# Reading a minibinder's interface with a beetle thioredoxin

The target is a thioredoxin-2-like protein from Diorhabda, possibly just one domain of it: MKILCDRSINIYLNMLVKITDETHMQQQMTEYEQSDQLLVIEFFATWCAPCRAFAPKLAEIAETVPYVPFLLVDVDDCDEIAATYKVMATPYFIFLKRGQVVDKFAGANLEKFKNIIDEHSIAPETVTAVA

The starting design is a 63-residue minibinder: SLSPEELYQEFKDRVESDLKNFREFAEENFGPEMTKEEIATSYERLGRRIAMHYRRFKEKLAA

Predicted complex (target, then binder):
């Protein structure tokens, strides 16, 4: 059920979304193509120990920026998506704004991840306007 | 339906594409910011993809 919010507060229910197939990925990409908000994609694999170690840290960060969508792509379940983005290591991160890549990197570098989130994410207008 | 030789060529093309992508990825990303374990995920992914292409090739031959 969608929750209607006034223009001062935006609440999204699916900020951390596991991608199931190409159609699902395209729907997500299209939804955020016209948005100024940061979109984060993590490519991961279940056999990838750095990915498993990073997952709780990613979840913790996602809670602090609930207005930033995080798309999670398993490279084995979604091998064609991962191939399209030429992903050849995990974890791999792509950061987009308005459909354009603004940063990307390989590896579980928490400090770099946080810095990119801080640089590019946009807090809801109500939060910034009140200050 | 593709002939056995056409199926083998498709398999080779997919492997060659993955090798090209791997080399380009390594040139861009391998360096001091990636740990040895993270670099190892790159080799693991390459190997898993080649194995996947071979399995798909065998399955198509058996059909």
């Amino acid at each position: 059920m969608k929750i209607l919010c006034d223009r001062s507060i935006n609440i999204y229910l699916n900020m951390l979304v596991k991608i199931t197939d190409e159609t699902h990925m395209q729907q997500q990409m299209t939804e955020y193509e016209q948005s100024d908000q940061l979109l984060v994609i993590e490519f991961f694999a279940t056999w990838c120990a750095p990915c498993r170690a990073f997952a709780p840290k990613l979840a913790e960060i996602a809670e602090t920026v609930p207005y930033v969508p995080f798309l999670l792509v398993d490279v084995d379940d979604c091998d064609e998506i991962a191939a399209t983005y030429k992903v050849m290591a995990t974890p791999y991160f792509i950061f987009l704004k308005r459909g354009q890549v603004v940063d990307k990197f390989a590896g579980a570098n928490l400090e770099k991840f946080k810095n990119i989130i801080d640089e590019h994410s946009i807090a809801p207008e109500t939060v910034t306007a009140v200050a | 339906s593709l002939s056995p030789e056409e199926l083998y060529q498709e398999f080779k093309d997919r492997v060659e594409s993955d090798l090209k992508n791997f080399r380009e990825f390594a040139e861009e990303n391998f360096g001091p910011e990636m740990t040895k374990e993270e670099i190892a995920t790159s080799y693991e992914r390459l190997g898993r993809r080649i194995a996947m292409h071979y399995r798909r090739f065998k399955e198509k031959l058996a059909a």

Every structure and binding effect here is computed, not measured, and may be mistaken.

The binder lays two helices against the target. From helix 1, Phe22 and Phe25 rest on target Met88. In the connecting loop, Glu33 forms a salt bridge with target Lys112. Helix 2 runs past target Pro50, Trp47 and Met88 to Asp79, which pairs with binder Arg49.

Each candidate is compared with the working design, the best so far. Residues belong to the binder unless marked as the target's.

## 1. D18N and F22K

Would D18N with F22K hurt how this binder sticks to the target?

Result: Yes, it is predicted to hurt badly. No reliable binding arrangement emerges. Asp18 only grazes target Met88, whereas Phe22 packs against it, so trading that ring for a charge is the likelier cause.

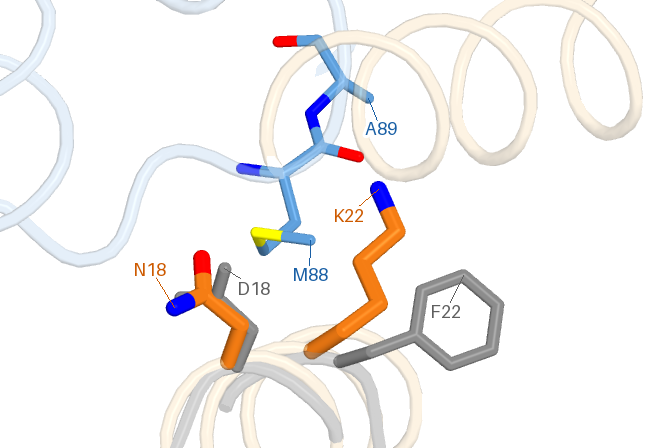
F22K and D18N overlaid on the earlier pose near target Met88 and Ala89, with old side chains gray, new ones orange and target residues blue. Dashes in these pictures mark polar contacts in a single prediction; the text goes by what most predictions agree on, which may be fewer bonds.

## 2. E37L and E38F

Would dropping E37L with E38F from the panel mean missing a better binder?

Result: No, predicted binding falls steeply. The candidate cannot be placed with confidence. Both glutamates lie against target Pro50, and Glu38 also hydrogen-bonds to the backbone of target Ala108, which a phenyl ring cannot do.

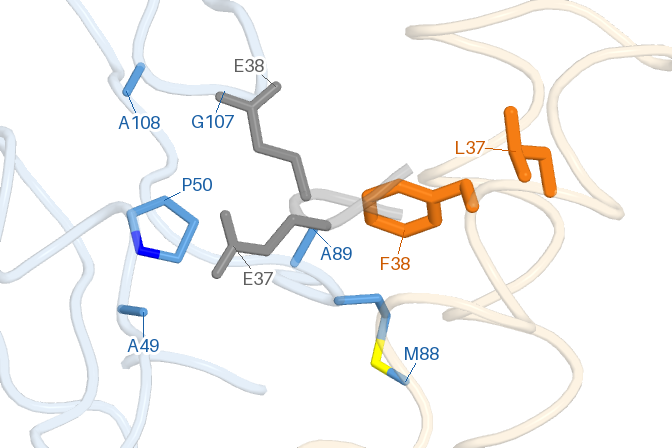
E38F and E37L overlaid on the earlier pose near target Pro50, Gly107 and Ala108.

## 3. S42F and R45F

What is the net effect of S42F with R45F?

Result: A large predicted loss. Phe42 meets target Ala89, and Phe45 touches more of the target than arginine does. But the original hydrogen bonds to the backbone of target Met88 and Val87 vanish, as does Glu33's salt bridge. Extra hydrophobic contact apparently cannot compensate.

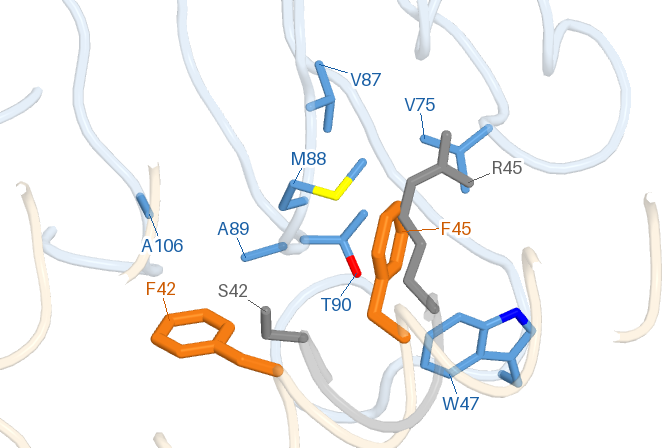
R45F and S42F among target Trp47, Val75, Val87, Met88 and Ala89.

## 4. F25L and T41V

Would F25L with T41V weaken binding?

Result: No, it should actually help, and this becomes the working design. Leu25 keeps target Met88 and Ala89 but gives up target Tyr92 and Ala106. Val41 loses threonine's hydrogen bond to the backbone of target Thr90, while adding target Cys48 to its contacts with target Trp47 and Pro50.

Asn21 and Arg49 now also reach target Met88, though Ser42 loses its hydrogen bond. Valine plausibly suits its nonpolar surroundings, but neither replacement can take the credit alone.

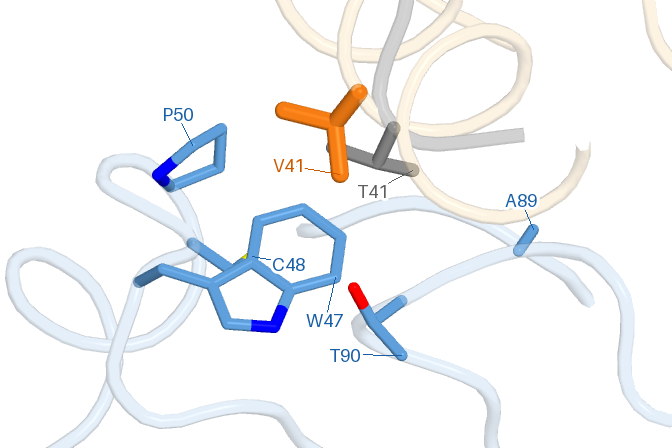
T41V beside target Trp47, Cys48, Pro50 and Thr90.

## 5. E33D and E38D

Would passing over E33D with E38D cost us a better binder?

Result: No, it should bind about the same, so the working design stays. The shorter Asp33 exchanges the salt bridge to target Lys112 for a backbone hydrogen bond with target Asn109. Asp38 preserves the bond to target Ala108, and Asn29 gains one to target Ala106. The changes seem to balance.

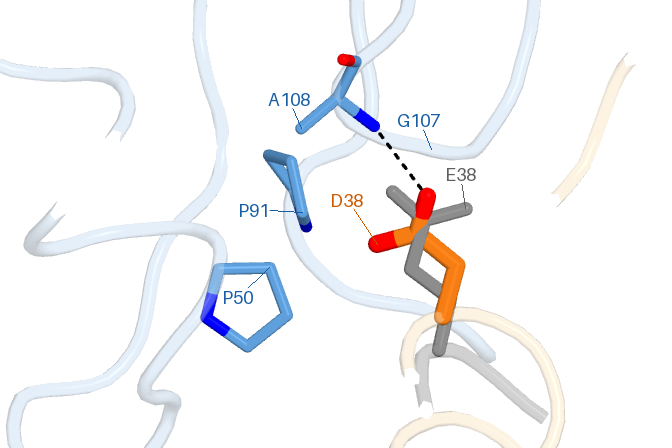
E38D beside target Pro50, Gly107 and Ala108.

## 6. N21L and E44K

How does binding change overall with N21L and E44K?

Result: It is predicted to drop sharply. Leu21 still touches target Lys86 and Met88, Lys44 still touches target Trp47, and Arg48 even gains a salt bridge to target Asp76. These contacts do not explain the loss.

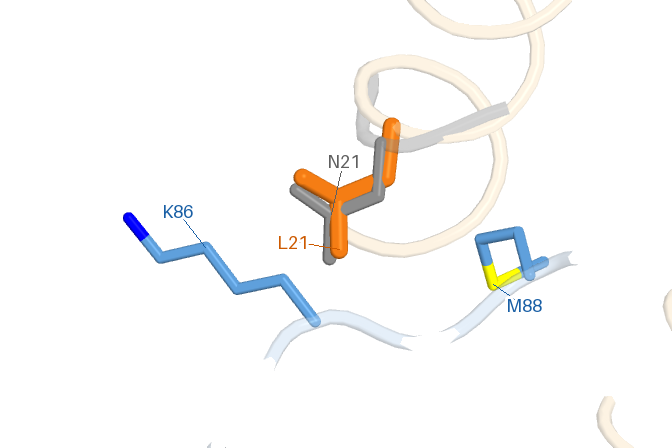
N21L beside target Lys86 and Met88.

## 7. P32K and Y54E

Would P32K with Y54E harm the binder's grip?

Result: No, binding is expected to improve, and both replacements join the working design. Neither position, one in the loop and one in helix 2, steadily touches the target before or after. Loop shape or surface charge might matter, but the contacts offer no explanation.

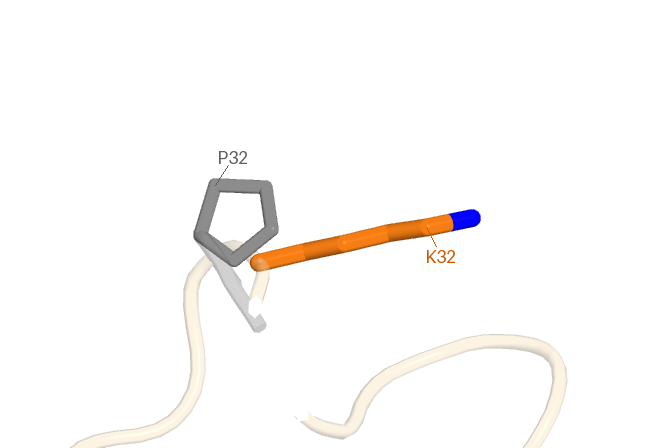
P32K, with no target residue close enough to be drawn.

## 8. N21E and E33R

If we discard N21E with E33R, do we miss a better binder?

Result: No, predicted binding is far weaker. No dependable pose is found. Arg33 would put a positive charge where glutamate pairs with target Lys112, inviting repulsion. Glu21, charging a position that lies against target Met88, may contribute.

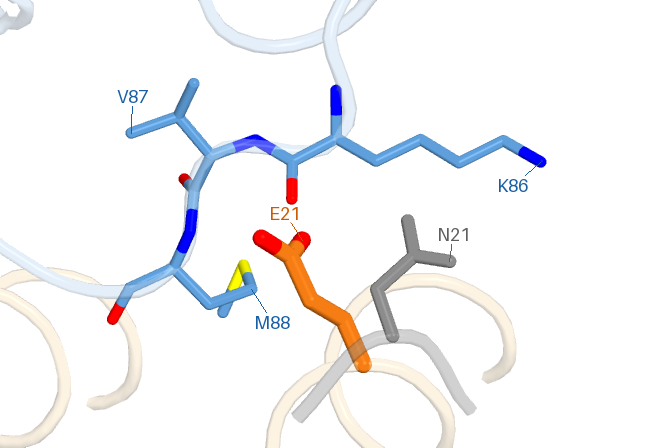
N21E overlaid on the earlier pose near target Lys86, Val87 and Met88.

## 9. S42A and R45Y

What do S42A and R45Y do to binding on balance?

Result: They bring a large predicted loss. Ala42, like serine, only brushes the target. Tyr45 keeps target Trp47 but loses target Val75 and the hydrogen bond to target Val87. The binder shifts: Arg14 reaches target Asp79, while Glu33 and Met34 lose their partners. As with phenylalanine, a ring seems a poor substitute for Arg45.

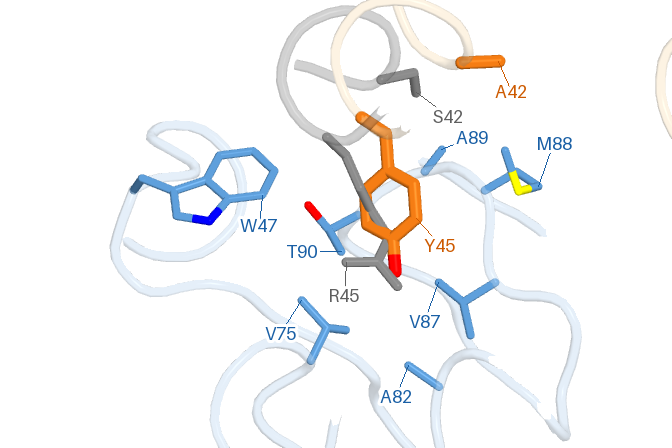
R45Y and S42A among target Trp47, Val75, Val87 and Met88.

## 10. R48E and R56Y

Would R48E with R56Y impair binding?

Result: Yes, severely, according to the prediction. The pose becomes uncertain. In the working design, Arg48 lies against target Trp47 and Arg56 forms a salt bridge with target Asp79. Removing two positive charges and adding a negative one probably suits this acidic region poorly.

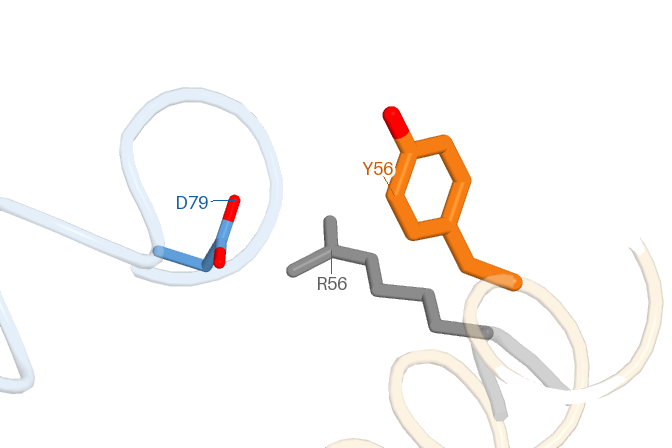
R56Y overlaid on the earlier pose near target Asp79.

## 11. M34V and E38S

Would leaving out M34V with E38S mean overlooking a better binder?

Result: No, expected binding declines greatly. No convincing complex forms. Valine may be too short to replace Met34 against target Ala106, and serine may miss the backbone of target Ala108, which both glutamate and aspartate reach.

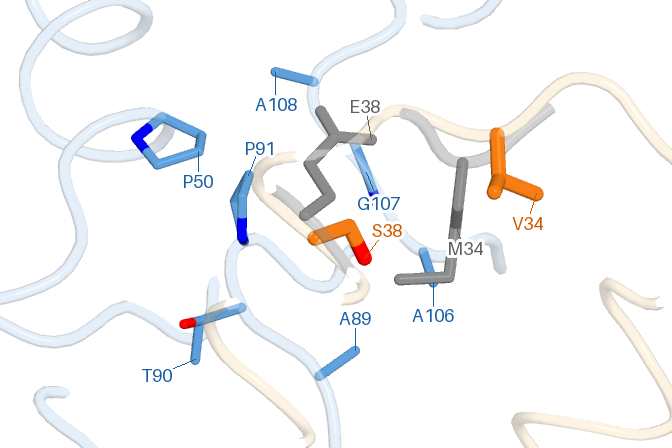
E38S and M34V overlaid on the earlier pose near target Pro50, Ala106 and Ala108.

## 12. N21V and S42I

What is the net effect of N21V with S42I?

Result: A heavy predicted loss. The binder finds no trustworthy placement. Asn21 rests on target Lys86 and Met88, while Ser42 skims target Met88 and Ala89. Both new side chains branch close to the backbone, which helices tend to disfavor, though the cause remains unclear.

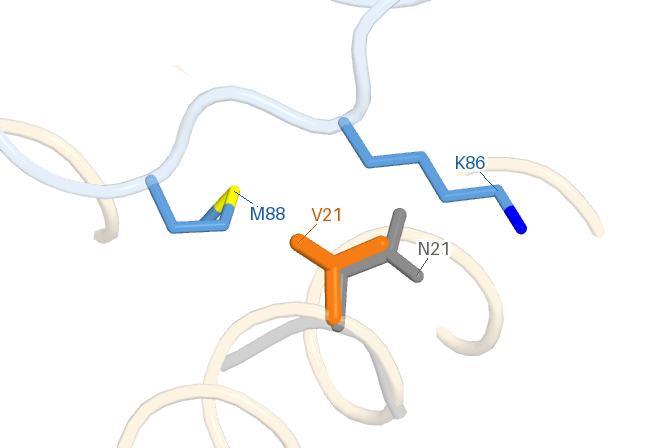
N21V overlaid on the earlier pose near target Lys86 and Met88.

## 13. E37S and R56K

Would E37S with R56K loosen the binder's hold?

Result: Yes, it is predicted to hurt. Lys56 maintains the salt bridge to target Asp79, but Ser37 hardly reaches target Pro50. Losing glutamate's longer side chain there is the more visible explanation.

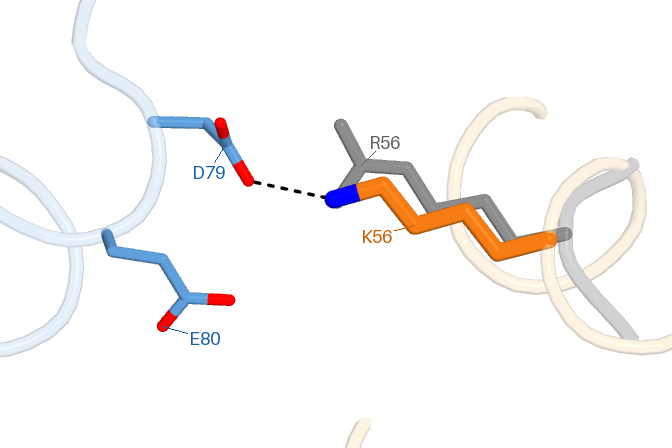
R56K beside target Asp79 and Glu80.

## 14. E44S and M52I

Would setting aside E44S with M52I lose us a better binder?

Result: No, modelled binding is much worse. Its position on the target is left unresolved. Glu44 lies along target Trp47 and Met52 against target Asp79, and the shorter replacements may lack the reach.

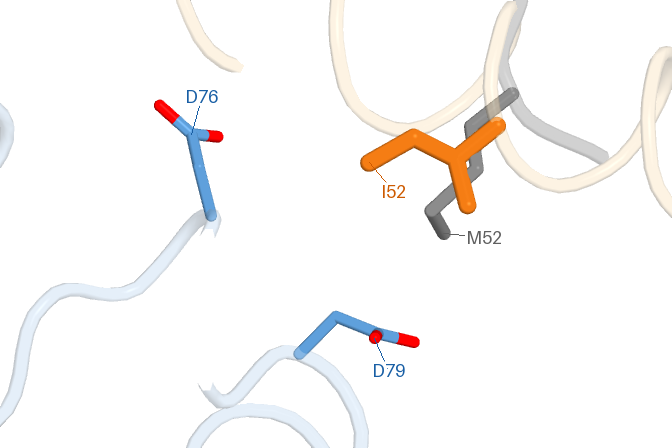
M52I overlaid on the earlier pose near target Asp76 and Asp79.

## 15. N21V and E33Q

Where do N21V and E33Q leave binding?

Result: Far lower, by prediction. Val21 retains target Lys86 and Met88, but neutral Gln33 loses the salt bridge to target Lys112 and, unlike Asp33, finds no new partner. Valine may share the blame, since every candidate replacing Asn21 has fared badly.

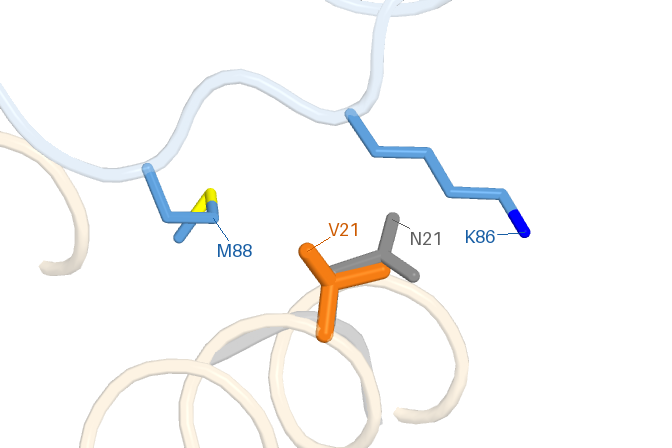
N21V beside target Lys86 and Met88.

## 16. V41A and L46K

Would V41A with L46K hurt binding?

Result: Yes, a large decline is predicted. No credible pose remains. Alanine offers less surface to target Trp47, Cys48 and Pro50, and lysine brings a charge where Leu46 meets target Met88. Either could undermine the nonpolar packing.

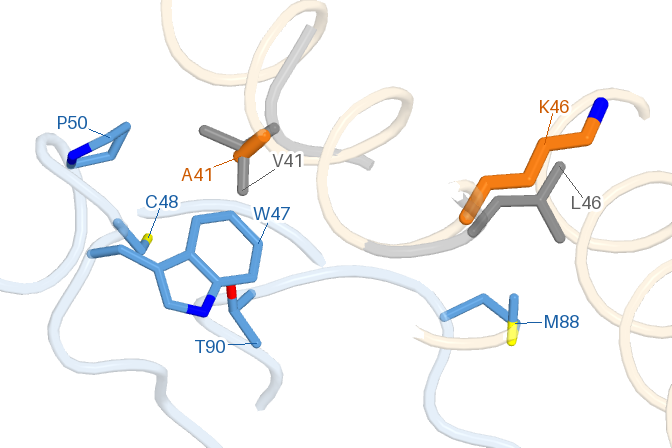
V41A and L46K overlaid on the earlier pose near target Trp47, Cys48, Pro50 and Met88.

## What this target wants

The best design is candidate 7, carrying F25L, P32K, T41V and Y54E: SLSPEELYQEFKDRVESDLKNFRELAEENFGKEMTKEEIAVSYERLGRRIAMHERRFKEKLAA

Its interface is modelled with confidence, and it is predicted to bind far better than the start.

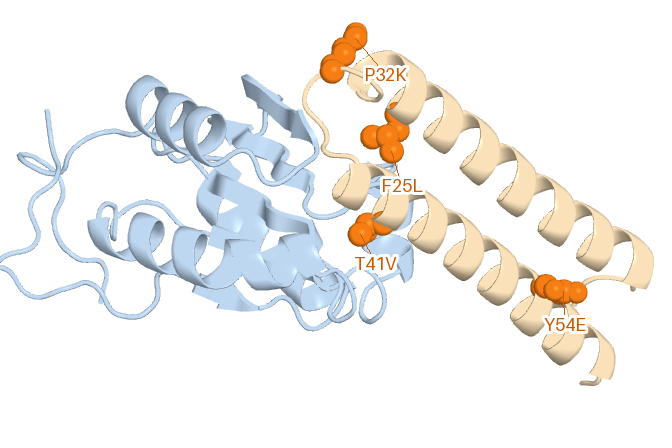
The whole final complex, with the target pale blue, the binder pale orange and side chains that differ from the start as orange spheres.

Because replacements come in pairs, lessons about single positions are inferences. The predictions favor nonpolar Phe22, Leu25 and Leu46 around target Met88, and Val41 against target Trp47, Cys48 and Pro50. They also favor Arg45, which both packs on target Trp47 and hydrogen-bonds to the backbone of target Val87.

At the loop end, they favor acids at positions 33 and 38, near target Lys112 and Ala108, with either glutamate or aspartate serving. Target Asp79 is best met by a positive residue, preferably Arg56. Long side chains at 34, 37, 44, 48 and 52 appear worth keeping, as do Asn21, Ser42 and, away from the interface, Lys32 with Glu54.

The predictions argue against lysine at 22 or 46, rings at 38 or 45, and removing or reversing the charge at 33.